A protein surface built from helices poses a mixed chemical problem: greasy side chains lie among polar and charged ones, and a binder has to cover the former without stranding the latter away from water. The target here, an OmpH family outer membrane protein, offers such a surface to a nanobody (VHH). All structures and binding effects described below are computed predictions, and none comes from a measurement.

Target sequence: MRTRLWLALFAAAPLLATGCARHHSQIAVVNVASLEQSWPKFQNYANQLQANFVAIRDSKLKPDEKRRQFAQLSQQSLRWQNEVSNDVRGAVQNIASQRNYQIVVTRQGVAFGGEDITDDVKAALKIPLTSPSPGSTK

Starting nanobody: QVQLVESGGGLVQPGGRLRLSCAASGFISSIGLMQWYRQSPGTERELVAAILLTGGVTDYGDSVKGRFTISRDNAKTTVYLEMNSLKPEDTATYYCSALDGENQYWGRGTQVTVSS

Numbering runs sequentially along each chain, without an antibody scheme. Every substitution is in the binder, whose binding loops are CDR1, CDR2 and CDR3. Each candidate is made from and compared with the current lead, initially the starting nanobody.

Problem: What does L to V at position 33, in CDR1, do?

Solution: The candidate is inferior by the score and is dropped. Binder L33 rests against target F53, F70 and S74, with a backbone hydrogen bond to S74. The valine version cannot be placed reliably, but its shorter side chain may fall short of the two rings.

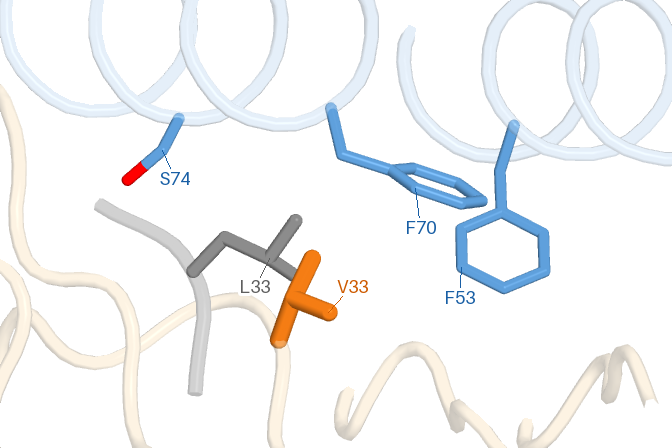
L to V at position 33 near target F53, F70 and S74, with the old side chain gray, the new one orange and target residues blue. The close-ups each come from a single predicted structure, whose polar contacts are dashed; some don't hold up in repeat predictions, and the text doesn't count them.

Problem: How does L to S at position 33 fare?

Solution: It is far inferior by the score, again with no dependable pose. Serine is small and polar, so the order of leucine, valine and serine suggests that target F53 and F70 favor hydrophobic bulk here. Leucine stays.

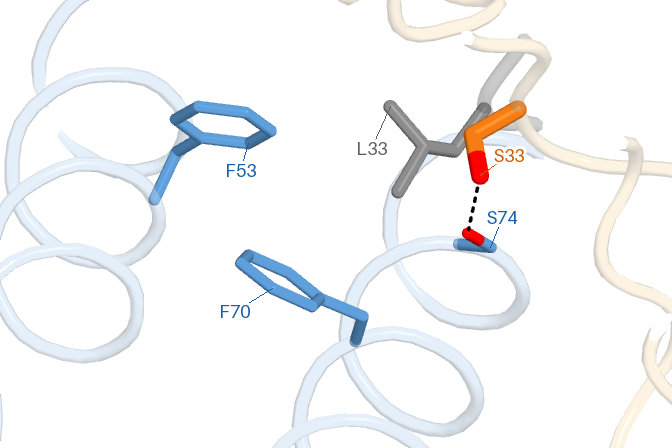
L to S at position 33, with target F53, F70 and S74.

Problem: What follows from G to I at position 101, in CDR3?

Solution: The result is about level, so glycine stays. Glycine only grazes target A71 and Q75, whereas isoleucine lies against both and Q72. Binder L99 meanwhile loses target A71, which may offset the added contact.

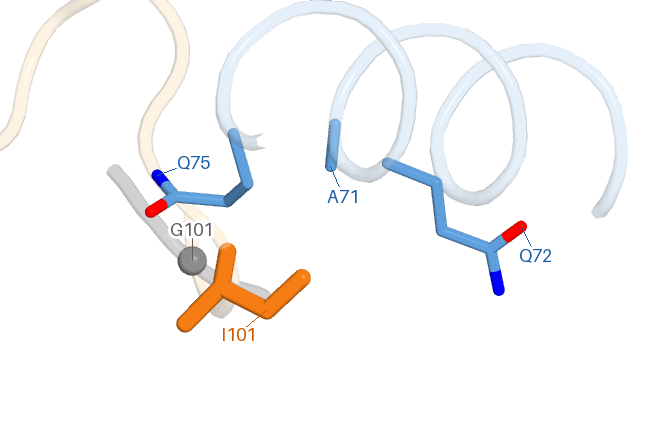
G to I at position 101, with target A71, Q72 and Q75.

Problem: How does T to K at position 54, in CDR2, compare?

Solution: By the score it is inferior, and it is set aside. Binder T54 touches target F42 and L49 and hydrogen bonds to the target backbone at S77 and Q81. The new pose is uncertain, but a long, charged lysine probably cannot reproduce these short-range contacts.

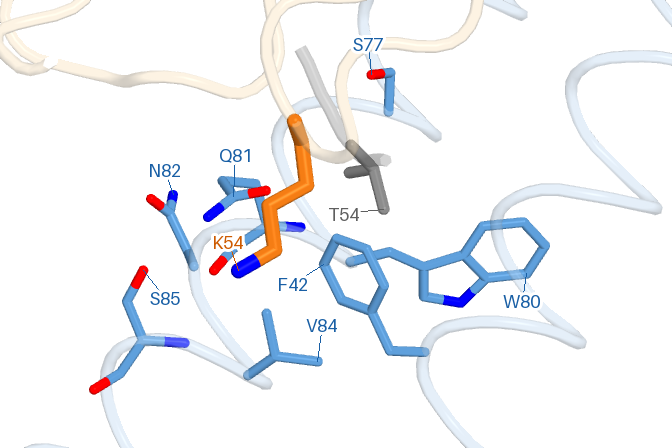
T to K at position 54, overlaid on the earlier pose near target F42, S77, W80 and Q81.

Problem: What happens in CDR2 with L to M at position 52, L to D at position 53 and V to A at position 57?

Solution: The combination is far inferior by the score and is discarded. In the current lead, binder L52 meets target L49 and L73, binder L53 meets target L78 and Q81, and binder V57 meets target A46 and Q50. Thinner hydrophobic cover is a plausible cause, though no trustworthy pose emerges and no single substitution can be blamed.

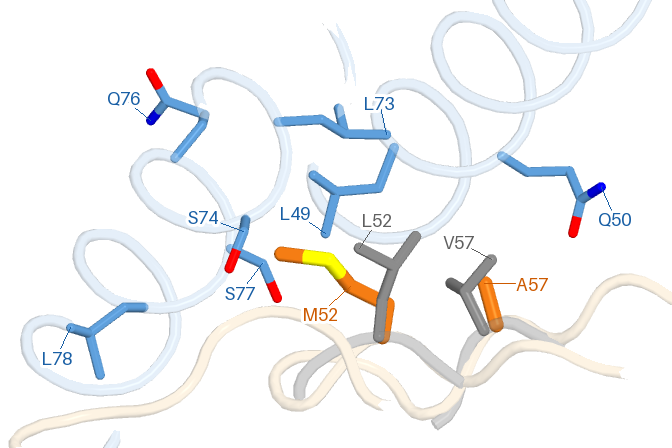
L to M at position 52 and V to A at position 57, overlaid on the earlier pose near target L49, Q50 and L73.

Problem: What about L to Q at position 53 alone?

Solution: The two designs are comparable by the score, and the current lead stands. Like leucine, glutamine lies against target L78 and Q81 and keeps a backbone hydrogen bond to target S77. This position apparently tolerates a neutral polar side chain.

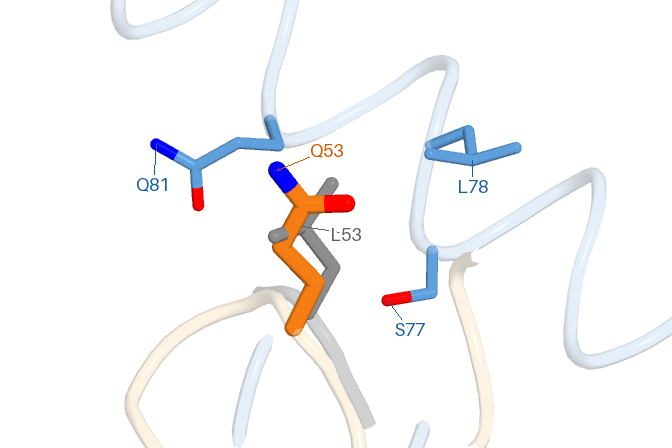
L to Q at position 53, with target S77, L78 and Q81.

Problem: What is the effect of T to S at position 58, in CDR2?

Solution: Serine is inferior by the score and is not kept. Binder T58 only brushes target Q50, and the candidate has no reliable pose, so contacts do not explain the result. Threonine's branched side chain may help support the local strand.

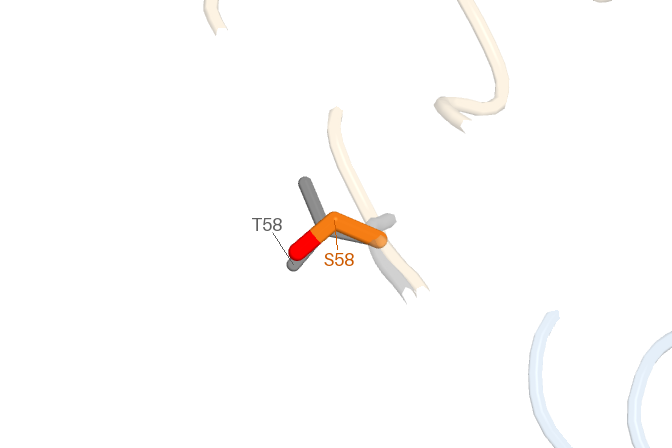
T to S at position 58, overlaid on the earlier pose, with no target residue near enough to draw.

Problem: How do L to Y at position 52, D to M at position 59 and G to Y at position 101 fare together?

Solution: They are far inferior by the score and are dropped. Binder D59, in CDR2, touches target F53 and forms a salt bridge with target R57, which neutral methionine cannot make. The tyrosines might also crowd target L49 and L73 or A71 and Q75. With an uncertain pose and three substitutions, these causes cannot be separated.

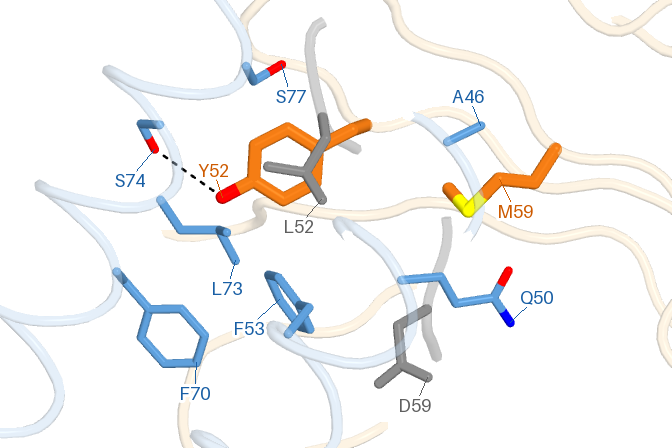
L to Y at position 52 and D to M at position 59, with target Q50, F53, L73 and S77.

Problem: What comes of G to D at position 55 in CDR2, with L to H at position 99 and G to P at position 101 in CDR3?

Solution: This candidate is far inferior by the score, leaving the current lead in place. Binder L99 covers target F70 and A71, while binder G55 skims target F42 and Q81. No firm pose is found. Added polarity beside the target's rings or a stiffened CDR3 could each contribute.

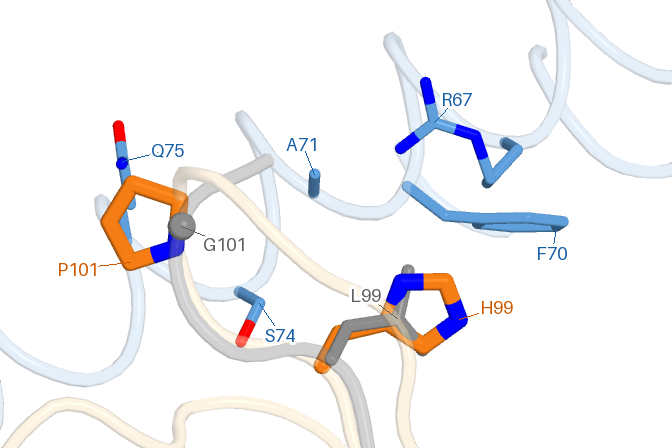
L to H at position 99 and G to P at position 101, overlaid on the earlier pose near target F70, A71 and Q75.

Problem: What does N to Q at position 103, in CDR3, do?

Solution: It proves inferior by the score, so asparagine stays. Neither residue holds a steady target contact. Elsewhere, binder L33 loses packing against target F53 and S74, binder T54 trades packing on target L49 for Q81, and binder E102 gains target A71. The cost therefore seems indirect, perhaps a shift in how the nanobody sits.

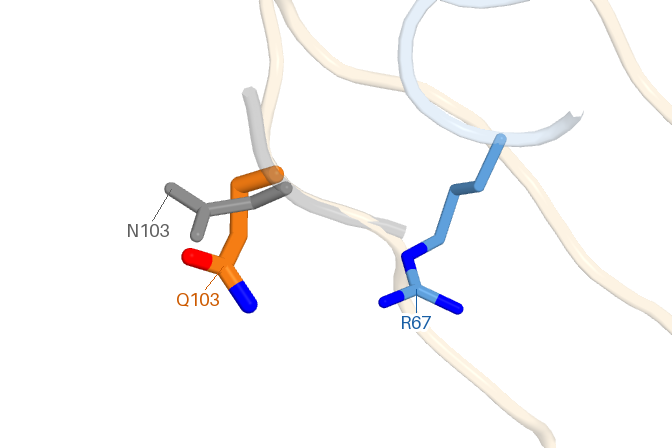
N to Q at position 103, with target R67.

Problem: What happens with G to E at position 32, L to E at position 52 and E to D at position 102, one in each loop?

Solution: By the score the trio is far inferior, and it is discarded. In the current lead, backbone hydrogen bonds join binder G32 to target S74 and S77, and binder E102 to target R67. The candidate cannot be placed with confidence. Crowding at position 32 or a buried charge beside target L49 and L73 could be responsible.

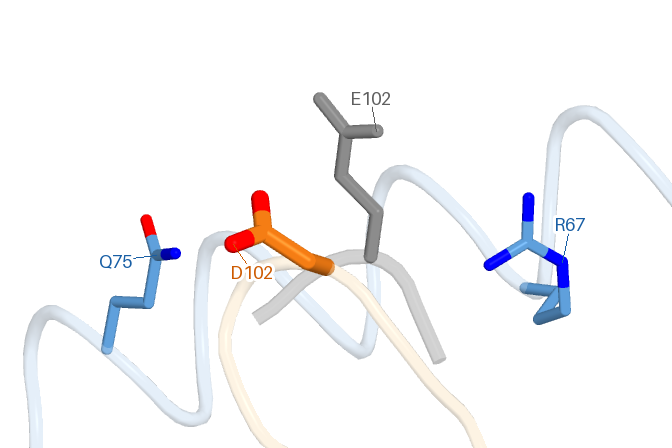
E to D at position 102, overlaid on the earlier pose near target R67 and Q75.

Problem: How do S to G at position 30, T to D at position 54 and V to G at position 57 compare with the current lead?

Solution: The set is far inferior by the score and is not kept. Binder S30, in CDR1, scarcely reaches target L78, but binder T54 and V57 together cover target F42, A46, L49 and Q50. With no dependable pose, lost packing, a misplaced charge and looser loops all remain possible causes.

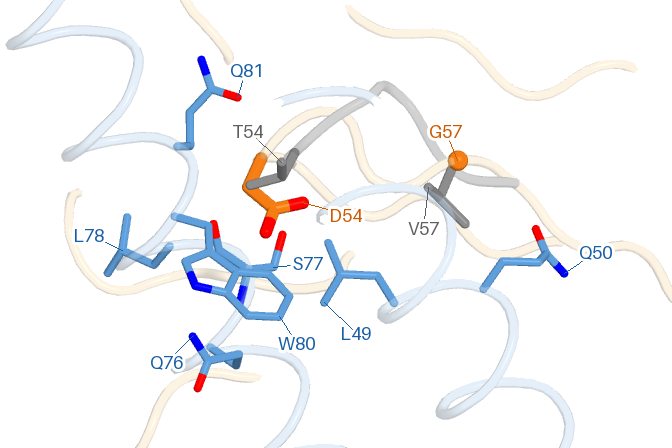
T to D at position 54 and V to G at position 57, overlaid on the earlier pose near target L49, Q50, S77 and Q81.

Problem: What is the effect of L to P at position 53?

Solution: Proline is far superior by the score, and this candidate becomes the current lead. It rests on target S77 and L78, giving up leucine's contact with target Q81 and its backbone hydrogen bond to S77. Target S74 also loses backbone hydrogen bonds with binder G32 and L99, and packing with binder L33. These losses do not explain the gain. Proline restricts the backbone and may hold CDR2 in a shape that suits the site.

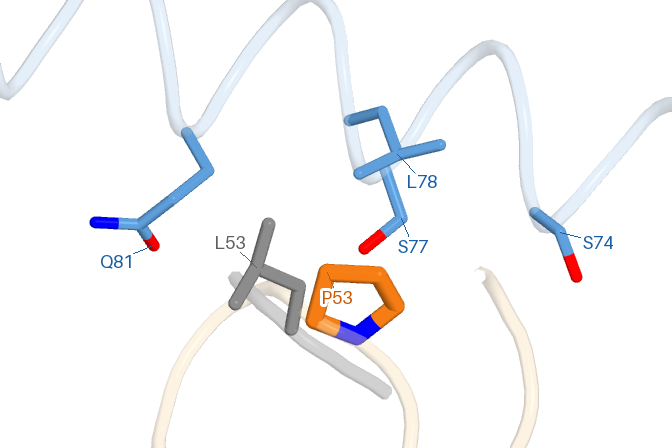
L to P at position 53, with target S74, S77, L78 and Q81.

Problem: How does L to F at position 99 fare?

Solution: It is superior by the score and joins P53 in the current lead. Leucine at this stage touches target R67, F70 and A71, and phenylalanine keeps these while adding S74. Binder L33 regains target S74, and binder framework residue L47 regains target F53. The broad ring probably fills the space beside target F70 more fully.

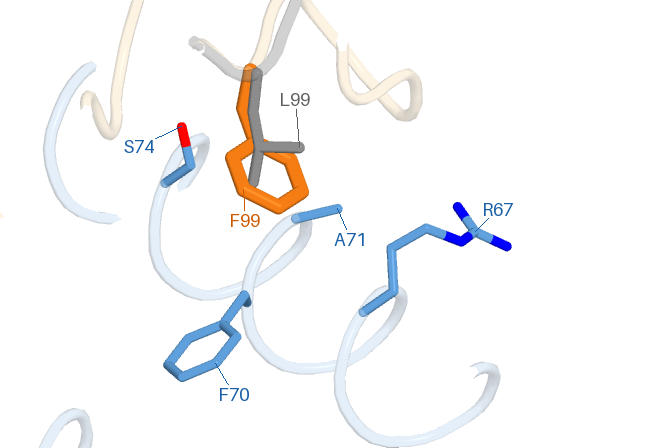
L to F at position 99, with target R67, F70, A71 and S74.

Problem: What follows from L to F at position 52, G to F at position 55 and V to S at position 57?

Solution: The candidate is superior by the score, and all three substitutions enter the current lead. Binder F52 keeps target L49, L73 and S77 and adds target F53. Where glycine hardly made contact, binder F55 spreads over target F42, Y45, A46, L49, S77, W80 and Q81. Binder S57 gives up target L49, still touches Q50 and hydrogen bonds to the backbone of target A46.

Nearby, binder T54 leaves target L49 to pack and hydrogen bond with Q81, binder G32 gains a backbone hydrogen bond to target S77, and binder P53 loses its packing. Burying rings in an aromatic patch plausibly helps, but no substitution can be credited alone.

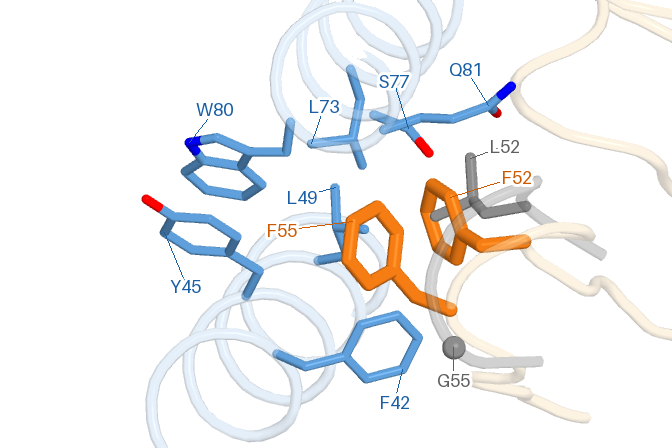
G to F at position 55 and L to F at position 52, with target F42, Y45, L49, L73 and W80.

Problem: What comes of G to L at position 32, F to L at position 99 and G to P at position 101?

Solution: Together they are far inferior by the score, and none is kept. Binder L32 and P101 both touch target S74, but the glycines' backbone hydrogen bonds are gone, from position 32 to target S74 and S77 and from position 101 to target Q75. Binder L99 has no steady contact, binder L33 loses packing on target F70 and S74, and binder F55 loses target S77. Since leucine at position 99 made contact in earlier designs, the glycine replacements may be displacing the loops.

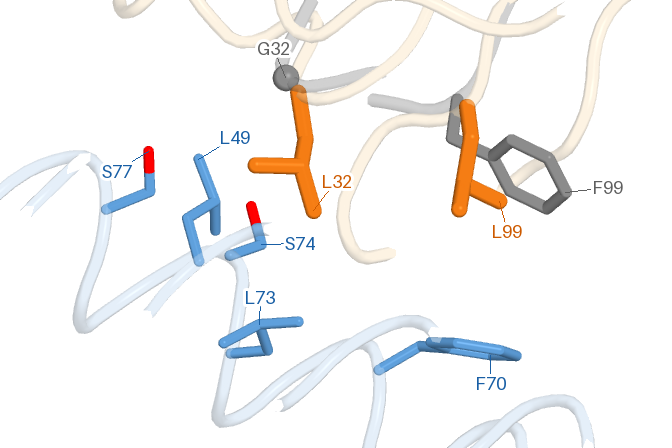
F to L at position 99 and G to L at position 32, with the old binder overlaid on the new pose near target F70, S74 and S77.

Problem: What does T to S at position 54 do?

Solution: The outcome is essentially unchanged by the score, and threonine stays. Serine still touches target Q81 but lacks the hydrogen bond. Target R57 loses packing with binder D59, yet is no longer close to the like charge of binder K65, so these effects may cancel.

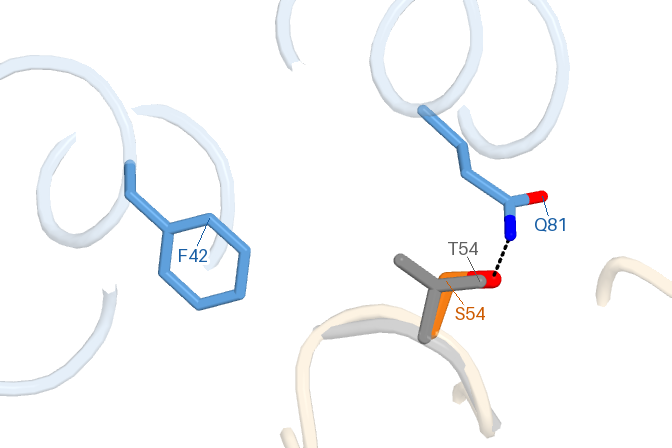
T to S at position 54, with target F42 and Q81.

The best design overall carries F52, P53, F55, S57 and F99. It is far superior to the starting nanobody by the score, and its interface is predicted with confidence.

Final sequence: QVQLVESGGGLVQPGGRLRLSCAASGFISSIGLMQWYRQSPGTERELVAAIFPTFGSTDYGDSVKGRFTISRDNAKTTVYLEMNSLKPEDTATYYCSAFDGENQYWGRGTQVTVSS

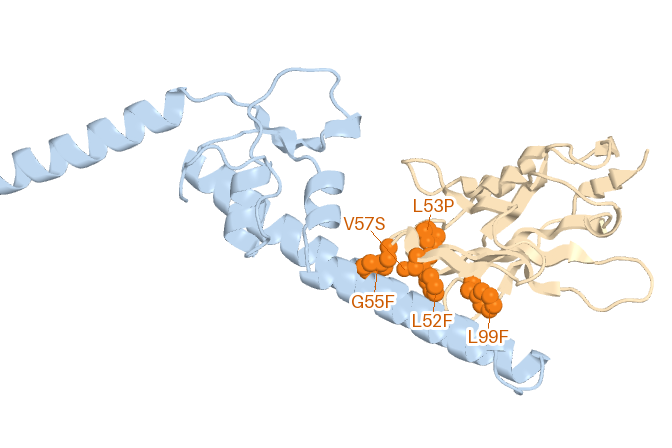
The whole final complex, with the target pale blue, the binder pale orange and the side chains that differ from the start as orange spheres.

The predictions favor a binder that covers this target's aromatic patches with substantial hydrophobic side chains: leucine at position 33 against target F53 and F70, and phenylalanine at position 99 beside target F70 and A71. In CDR2 they favor proline at position 53, probably for loop shape. They also favor binder F52, F55 and S57 as a group, with the rings reaching target F42, Y45, L49, F53 and W80.

Around this core, the favored design keeps polar contacts through glycine at position 32, a small hydroxyl side chain at position 54 and aspartate at position 59 opposite target R57, although positions 32 and 59 are never varied alone. The predictions disfavor shrinking binder L33, placing lysine at position 54, and even the conservative serine at position 58 or glutamine at position 103. Less certainly, because the evidence comes from combinations, they argue against new acidic residues at positions 52 to 55, bulk at position 32 and proline at position 101.